Mutating a minibinder against a bacterial DUF5678 protein

The target is a bacterial DUF5678 domain-containing protein, possibly represented here by a single domain. Its site centres on a strand and the neighbouring helices and loops. All structures and effects described here are computed, and none is measured.

Target sequence: MSLKDELEYFIQNQDELVKKYNGKVVVIKDKQVVGSFEKEAQAFIEMSKKFKPGTFAIYKCISGPQAYSITVNSTRLFA

Starting 80-residue binder: MIVSVRITVIGEVAVNLFRDGGELARSVSLTVPDPRRLDLEEDRIFRRLARALRRRGVTSPLILQDVRRNLHMAIDALLN

Computed backbone of the complex, before any changes:
């Protein structure tokens, strides 16, 4: 599933997701919600323990097109 | 550290740097007037983000390279 496929899933389901998770962050994988968290960083950290990075997307459950986004995360062990 | 680049369909571009425990260390953002032309603006967007990050003490070339790479990938995914 590409990052754009996950965006389209979020757009199609935004109203339902906002009702269920209002203001929380959801993790979407294979056209389903596989987790919810209070913060984006927590979602990435915790879901990276279970799933390969790049196979899931993270969205904040707020109304409006400003929630429609592509996010690319990477880990830098030493800076 | 997690280097996060997020681009919305309305042209908001944000870089968030999270510490290993998930705490937000730095955040910078800007808005692009026409998100359909983000590929044409990539260098300018990066220079603005890098300047803002440097002003806030983020001078590591490795982190800035991650920002550039993640920015490129995010623009490509959004437009294609």
């Amino acid at each position: 599933m590409s990052l754009k496929d996950e965006l389209e899933y979020f757009i199609q389901n935004q109203d339902e997701l906002v009702k269920k998770y209002n203001g929380k962050v959801v993790v979407i994988k294979d056209k389903q919600v596989v987790g919810s968290f209070e913060k984006e960083a927590q979602a990435f950290i915790e879901m990276s323990k279970k799933f390969k990075p790049g196979t899931f997307a993270i969205y904040k459950c707020i109304s409006g097109p400003q929630a429609y986004s592509i996010t690319v995360n990477s880990t830098r062990l030493f800076a | 550290m997690i280097v996060s680049v997020r681009i919305t369909v309305i042209g908001e571009v944000a870089v968030n740097l999270f510490r290993d425990g998930g705490e937000l260390a730095r955040s910078v953002s800007l808005t692009v007037p026409d998100p359909r032309r983000l590929d044409l603006e990539e260098d300018r967007i990066f220079r603005r983000l890098a300047r803002a990050l440097r002003r806030r003490g983020v001078t590591s070339p490795l982190i800035l390279q991650d920002v550039r790479r993640n920015l490129h990938m995010a623009i490509d995914a959004l437009l294609n």

The binder's first strand pairs with target residues Y68 to R76, and its second helix lies alongside. Mutations always refer to the binder, and their contact partners to the target. Each mutant is made from and compared with the template, the best design so far.

The first mutant, I7E, alters a first-strand residue that shares backbone hydrogen bonding with target I70. It shows a large predicted loss in affinity, and no reliable complex emerges. Although glutamate has the same backbone groups, its charge probably suits this position poorly.

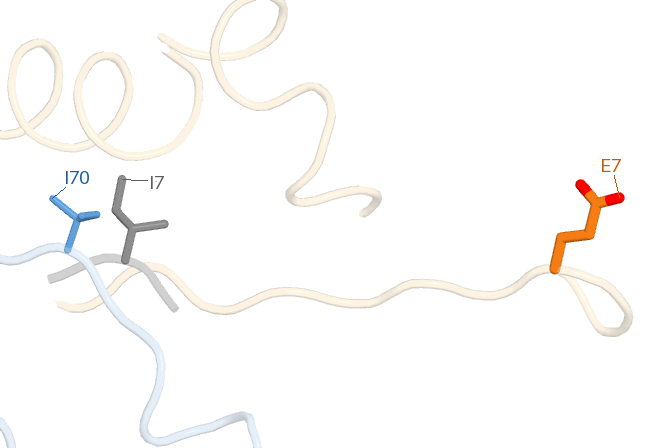
I7E laid onto the template's pose near target I70, with the old side chain gray, the new one orange and target residues blue. In every panel, a dashed line is a polar contact in that particular model; the text counts only contacts that most of the models share.

V3T/V5I changes the strand residues paired with target S74 and V72. If it is engineered into the binder, the target is expected to find a far looser partner. The binder cannot be placed with confidence. Threonine adds polarity and isoleucine adds bulk, and either might disturb the strand.

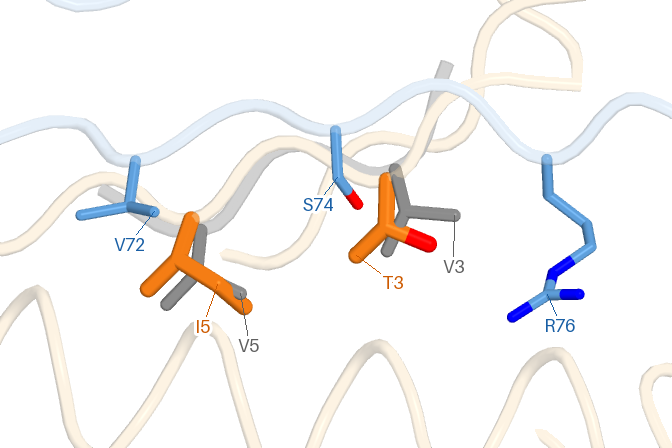
V3T/V5I laid onto the template's pose near target V72, S74 and R76.

The binder is next changed by T8S/I10N, where T8 rests against target S69 and loop residue I10 against Q66. Severe impairment of binding is predicted, with the arrangement left uncertain. Both mutations remove nonpolar surface, but their effects cannot be separated here.

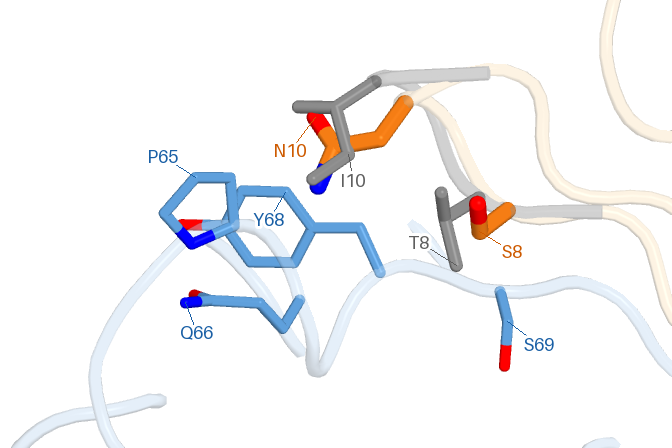
T8S/I10N with target P65, Q66, Y68 and S69.

A25F replaces a third-strand alanine that has no stable contact with the target. The computed result is a gain in affinity, and this mutant becomes the template. F25 also stays clear of the target, but binder I63 now reaches target R76. The ring may act indirectly by improving the binder's own packing.

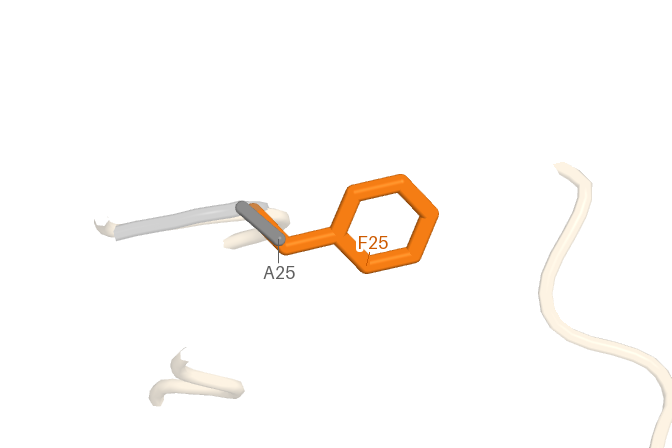
A25F, with no target residue close enough to be drawn.

V9L lengthens a loop residue that lies against target Y68 and hydrogen-bonds to its backbone. The target is predicted to find this a looser partner. Leucine keeps those interactions and also reaches target L7, so the contacts do not explain the loss.

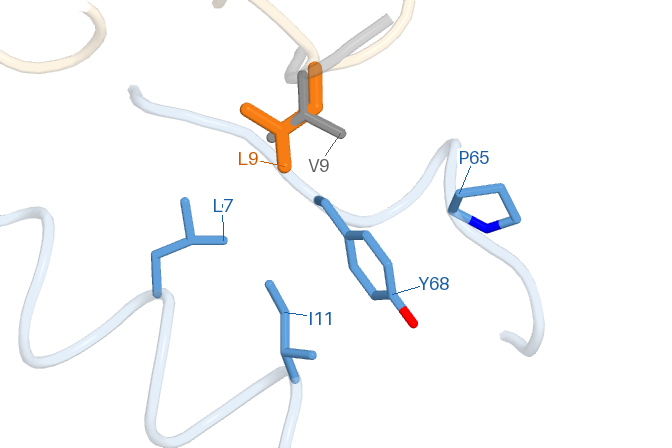
V9L with target L7, I11, P65 and Y68.

In A14S/L78M, second-strand A14 has no lasting target contact, while second-helix L78 touches target I70 and makes a backbone hydrogen bond to K4. Enhanced binding is predicted, and both mutations enter the template. S14 remains uninvolved and M78 keeps the same partners. Flexible methionine may fit I70 better, but neither mutation can be credited alone.

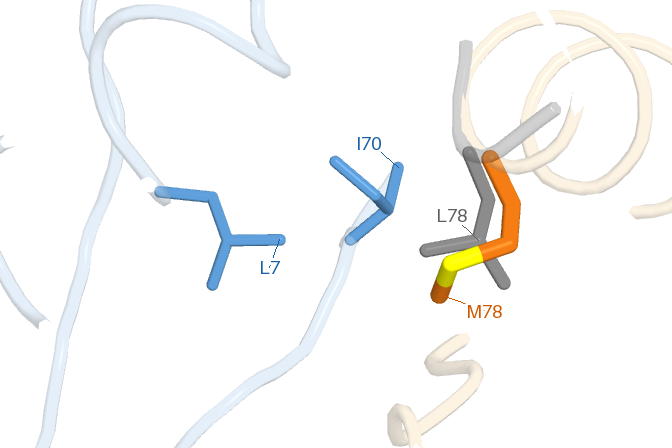
L78M with target L7 and I70.

I10N/E12R combines replacement of the isoleucine against target Q66 with a charge reversal at E12, a second-strand position without stable target contacts. Predicted affinity falls steeply. N10 loses Q66, and R12 finds no partner. Both mutants containing I10N have fared badly, suggesting that this loop needs its nonpolar side chain.

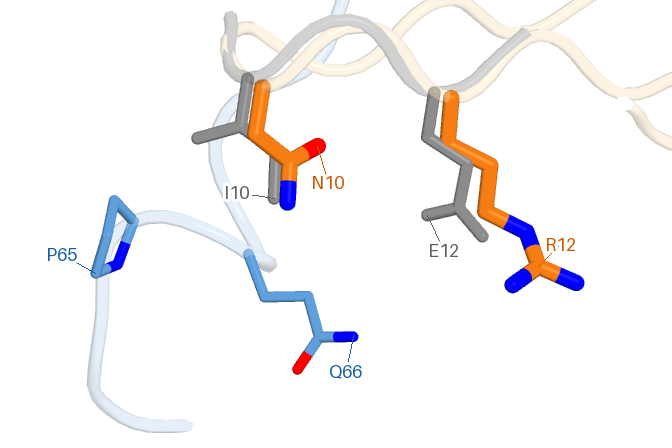
I10N/E12R with target P65 and Q66.

E12R/L79Q pairs the same reversal with a change at L79, a second-helix residue that only grazes target K4. The model gives the target a tighter partner, which becomes the template. R12 again makes no stable contact and Q79 still just brushes K4, leaving the gain unexplained. Since E12R is tolerated here, I10N is the likelier cause of the previous loss.

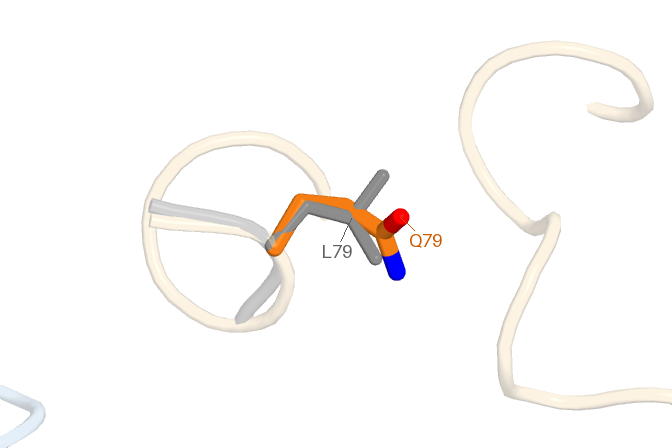
L79Q, with no target residue close enough to be drawn.

The binder is then changed by T8Q, at the threonine resting against target S69. What follows is a large predicted impairment. Glutamine retains S69 and even adds a hydrogen bond to the Q66 backbone. Threonine's branching next to the backbone favors strands, and its absence from both Q8 and the earlier S8 may matter more.

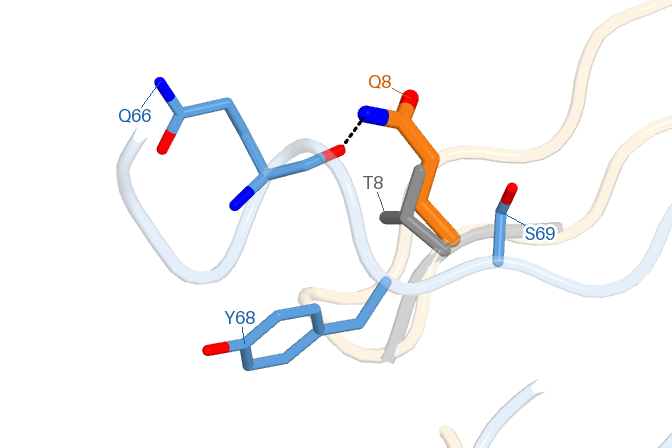
T8Q with target Q66, Y68 and S69.

N70L replaces a second-helix asparagine that touches target V72 and hydrogen-bonds to S74. Computed affinity declines. Leucine lies against V72, N73 and S74 but cannot make that bond, and binder I63 loses target R76 and A79. The polar link may help hold the helix in place.

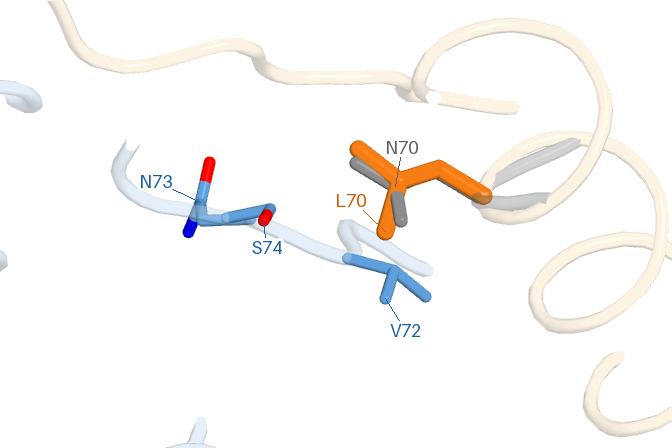
N70L with target V72, N73 and S74.

With L62M, at a second-helix leucine lying against target R76, the target is expected to find an essentially unchanged partner. The template stays as it is. Methionine only skims R76 and F78, suggesting that close packing here matters little.

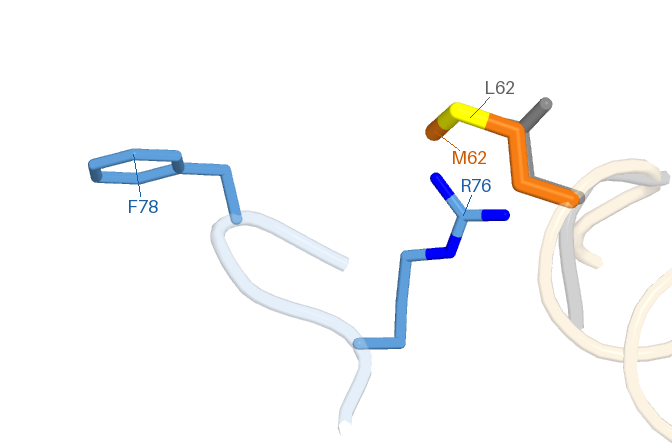
L62M with target R76 and F78.

R6T/V9F alters the valine at target Y68 and an arginine that hydrogen-bonds to S69 and the Q66 backbone while lying across S69 and T71. Binding is predicted to suffer greatly, and no dependable placement is found. Threonine probably lacks arginine's reach, while phenylalanine may crowd the loop.

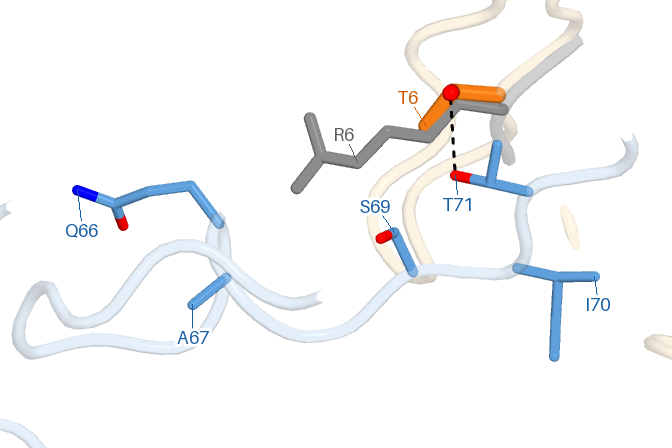
R6T with target Q66, A67, S69, I70 and T71.

R6Y/V9L changes the same two residues and gives a predicted loss in affinity. Y6 still covers target S69 and T71 but lacks arginine's hydrogen bonds, binder T8 loses S69, and L9 again reaches target L7. Because V9L was unfavorable alone, the cost of R6Y is uncertain.

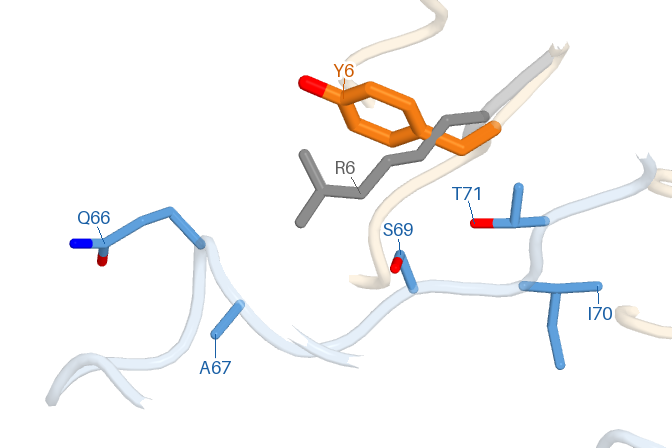
R6Y with target Q66, A67, S69, I70 and T71.

S4E/N70H replaces the residues that hydrogen-bond to target N73 and S74, respectively. The target is predicted to find a much looser partner, whose position cannot be trusted. Both new side chains are larger and may disrupt these bonds, and glutamate could also be repelled by target E40.

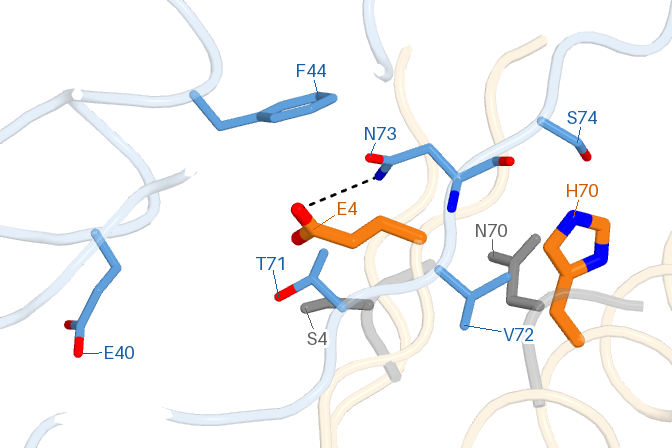
S4E/N70H with target E40, F44, T71, V72, N73 and S74.

I7Q/L62V changes the strand residue paired with target I70 and the leucine against R76. Strong impairment is predicted, without a credible complex. Together with I7E, this suggests that position 7 needs a hydrophobic side chain, although valine, a poor helix former, may contribute.

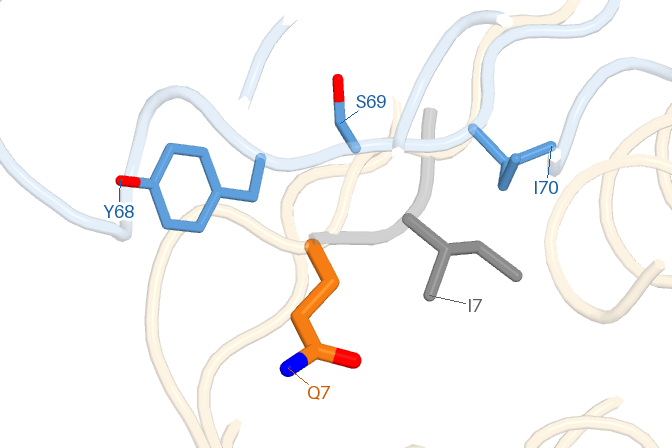
I7Q laid onto the template's pose near target Y68, S69 and I70.

V5F/M73V alters two residues that meet target V72, the first through its backbone and the second from the helix. Modelled affinity drops sharply, and the binding geometry is unresolved. As with V5I, extra bulk at position 5 may be unwelcome, though the shorter V73 could also leave a gap.

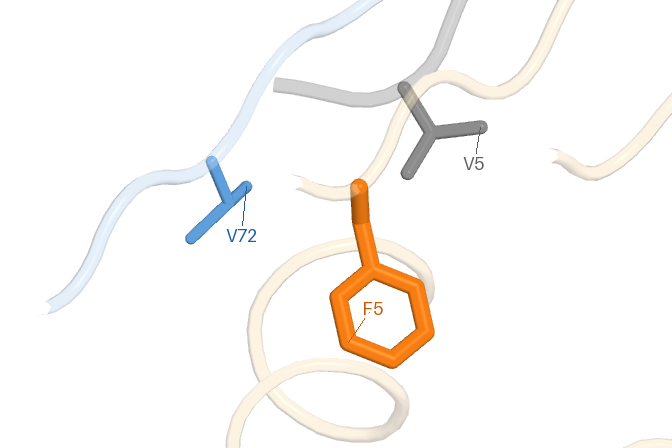
V5F with target V72.

M1S replaces the terminal residue, whose backbone pairs with target R76. The target is expected to find a far looser partner, and the complex is again poorly defined. Backbone bonding alone does not explain this; methionine's nonpolar side chain may steady the strand's end.

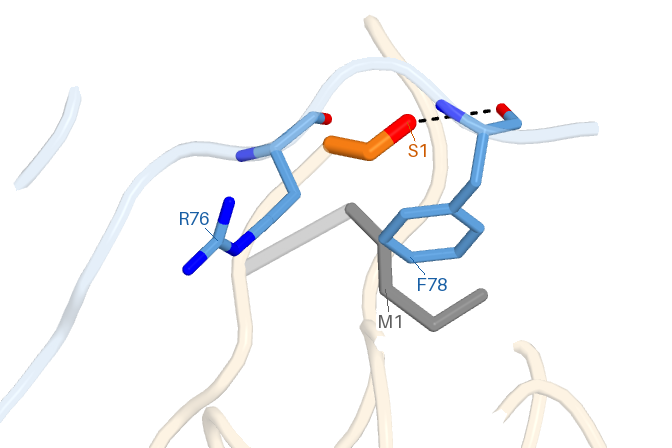
M1S with target R76 and F78.

The best design overall carries E12R/A14S/A25F/L78M/L79Q. It has a confidently modelled interface and is predicted to bind far better than the starting design.

Final binder: MIVSVRITVIGRVSVNLFRDGGELFRSVSLTVPDPRRLDLEEDRIFRRLARALRRRGVTSPLILQDVRRNLHMAIDAMQN

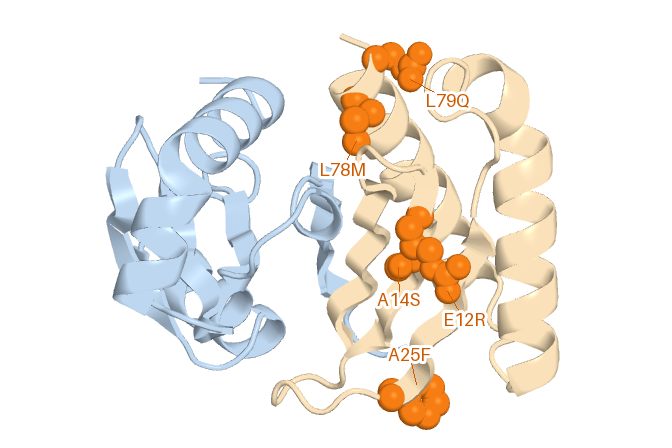
The final complex, with the target pale blue, the binder pale orange and side chains that differ from the start as orange spheres.

The predictions favor a binder strand whose positions 1, 3, 5, 7 and 9 pair with the backbone of target R76, S74, V72, I70 and Y68. These appear to need hydrophobic side chains: methionine at 1, isoleucine at 7 and compact valines at the others. Between them, the favored residues are small polar S4 at target N73, long hydrogen-bonding R6 at Q66 and S69, and branched T8 at S69, followed by nonpolar I10 at Q66. Several of these preferences rest only on double mutants.

On the binder's helix, the predictions favor polar N70 at target S74 and accept leucine or methionine at 62. The final model also retains the untested salt bridge from binder D66 to target R76, and nonpolar contacts from binder I2 to target F44 and I45, M73 to V72, and M78 to I70. The changes to avoid are polar replacements of the strand's hydrophobic residues, added bulk at 5 or 9, and extra contacts bought at the expense of existing hydrogen bonds. The predicted gains come from the interface's margins and beyond, with the paired strand left intact.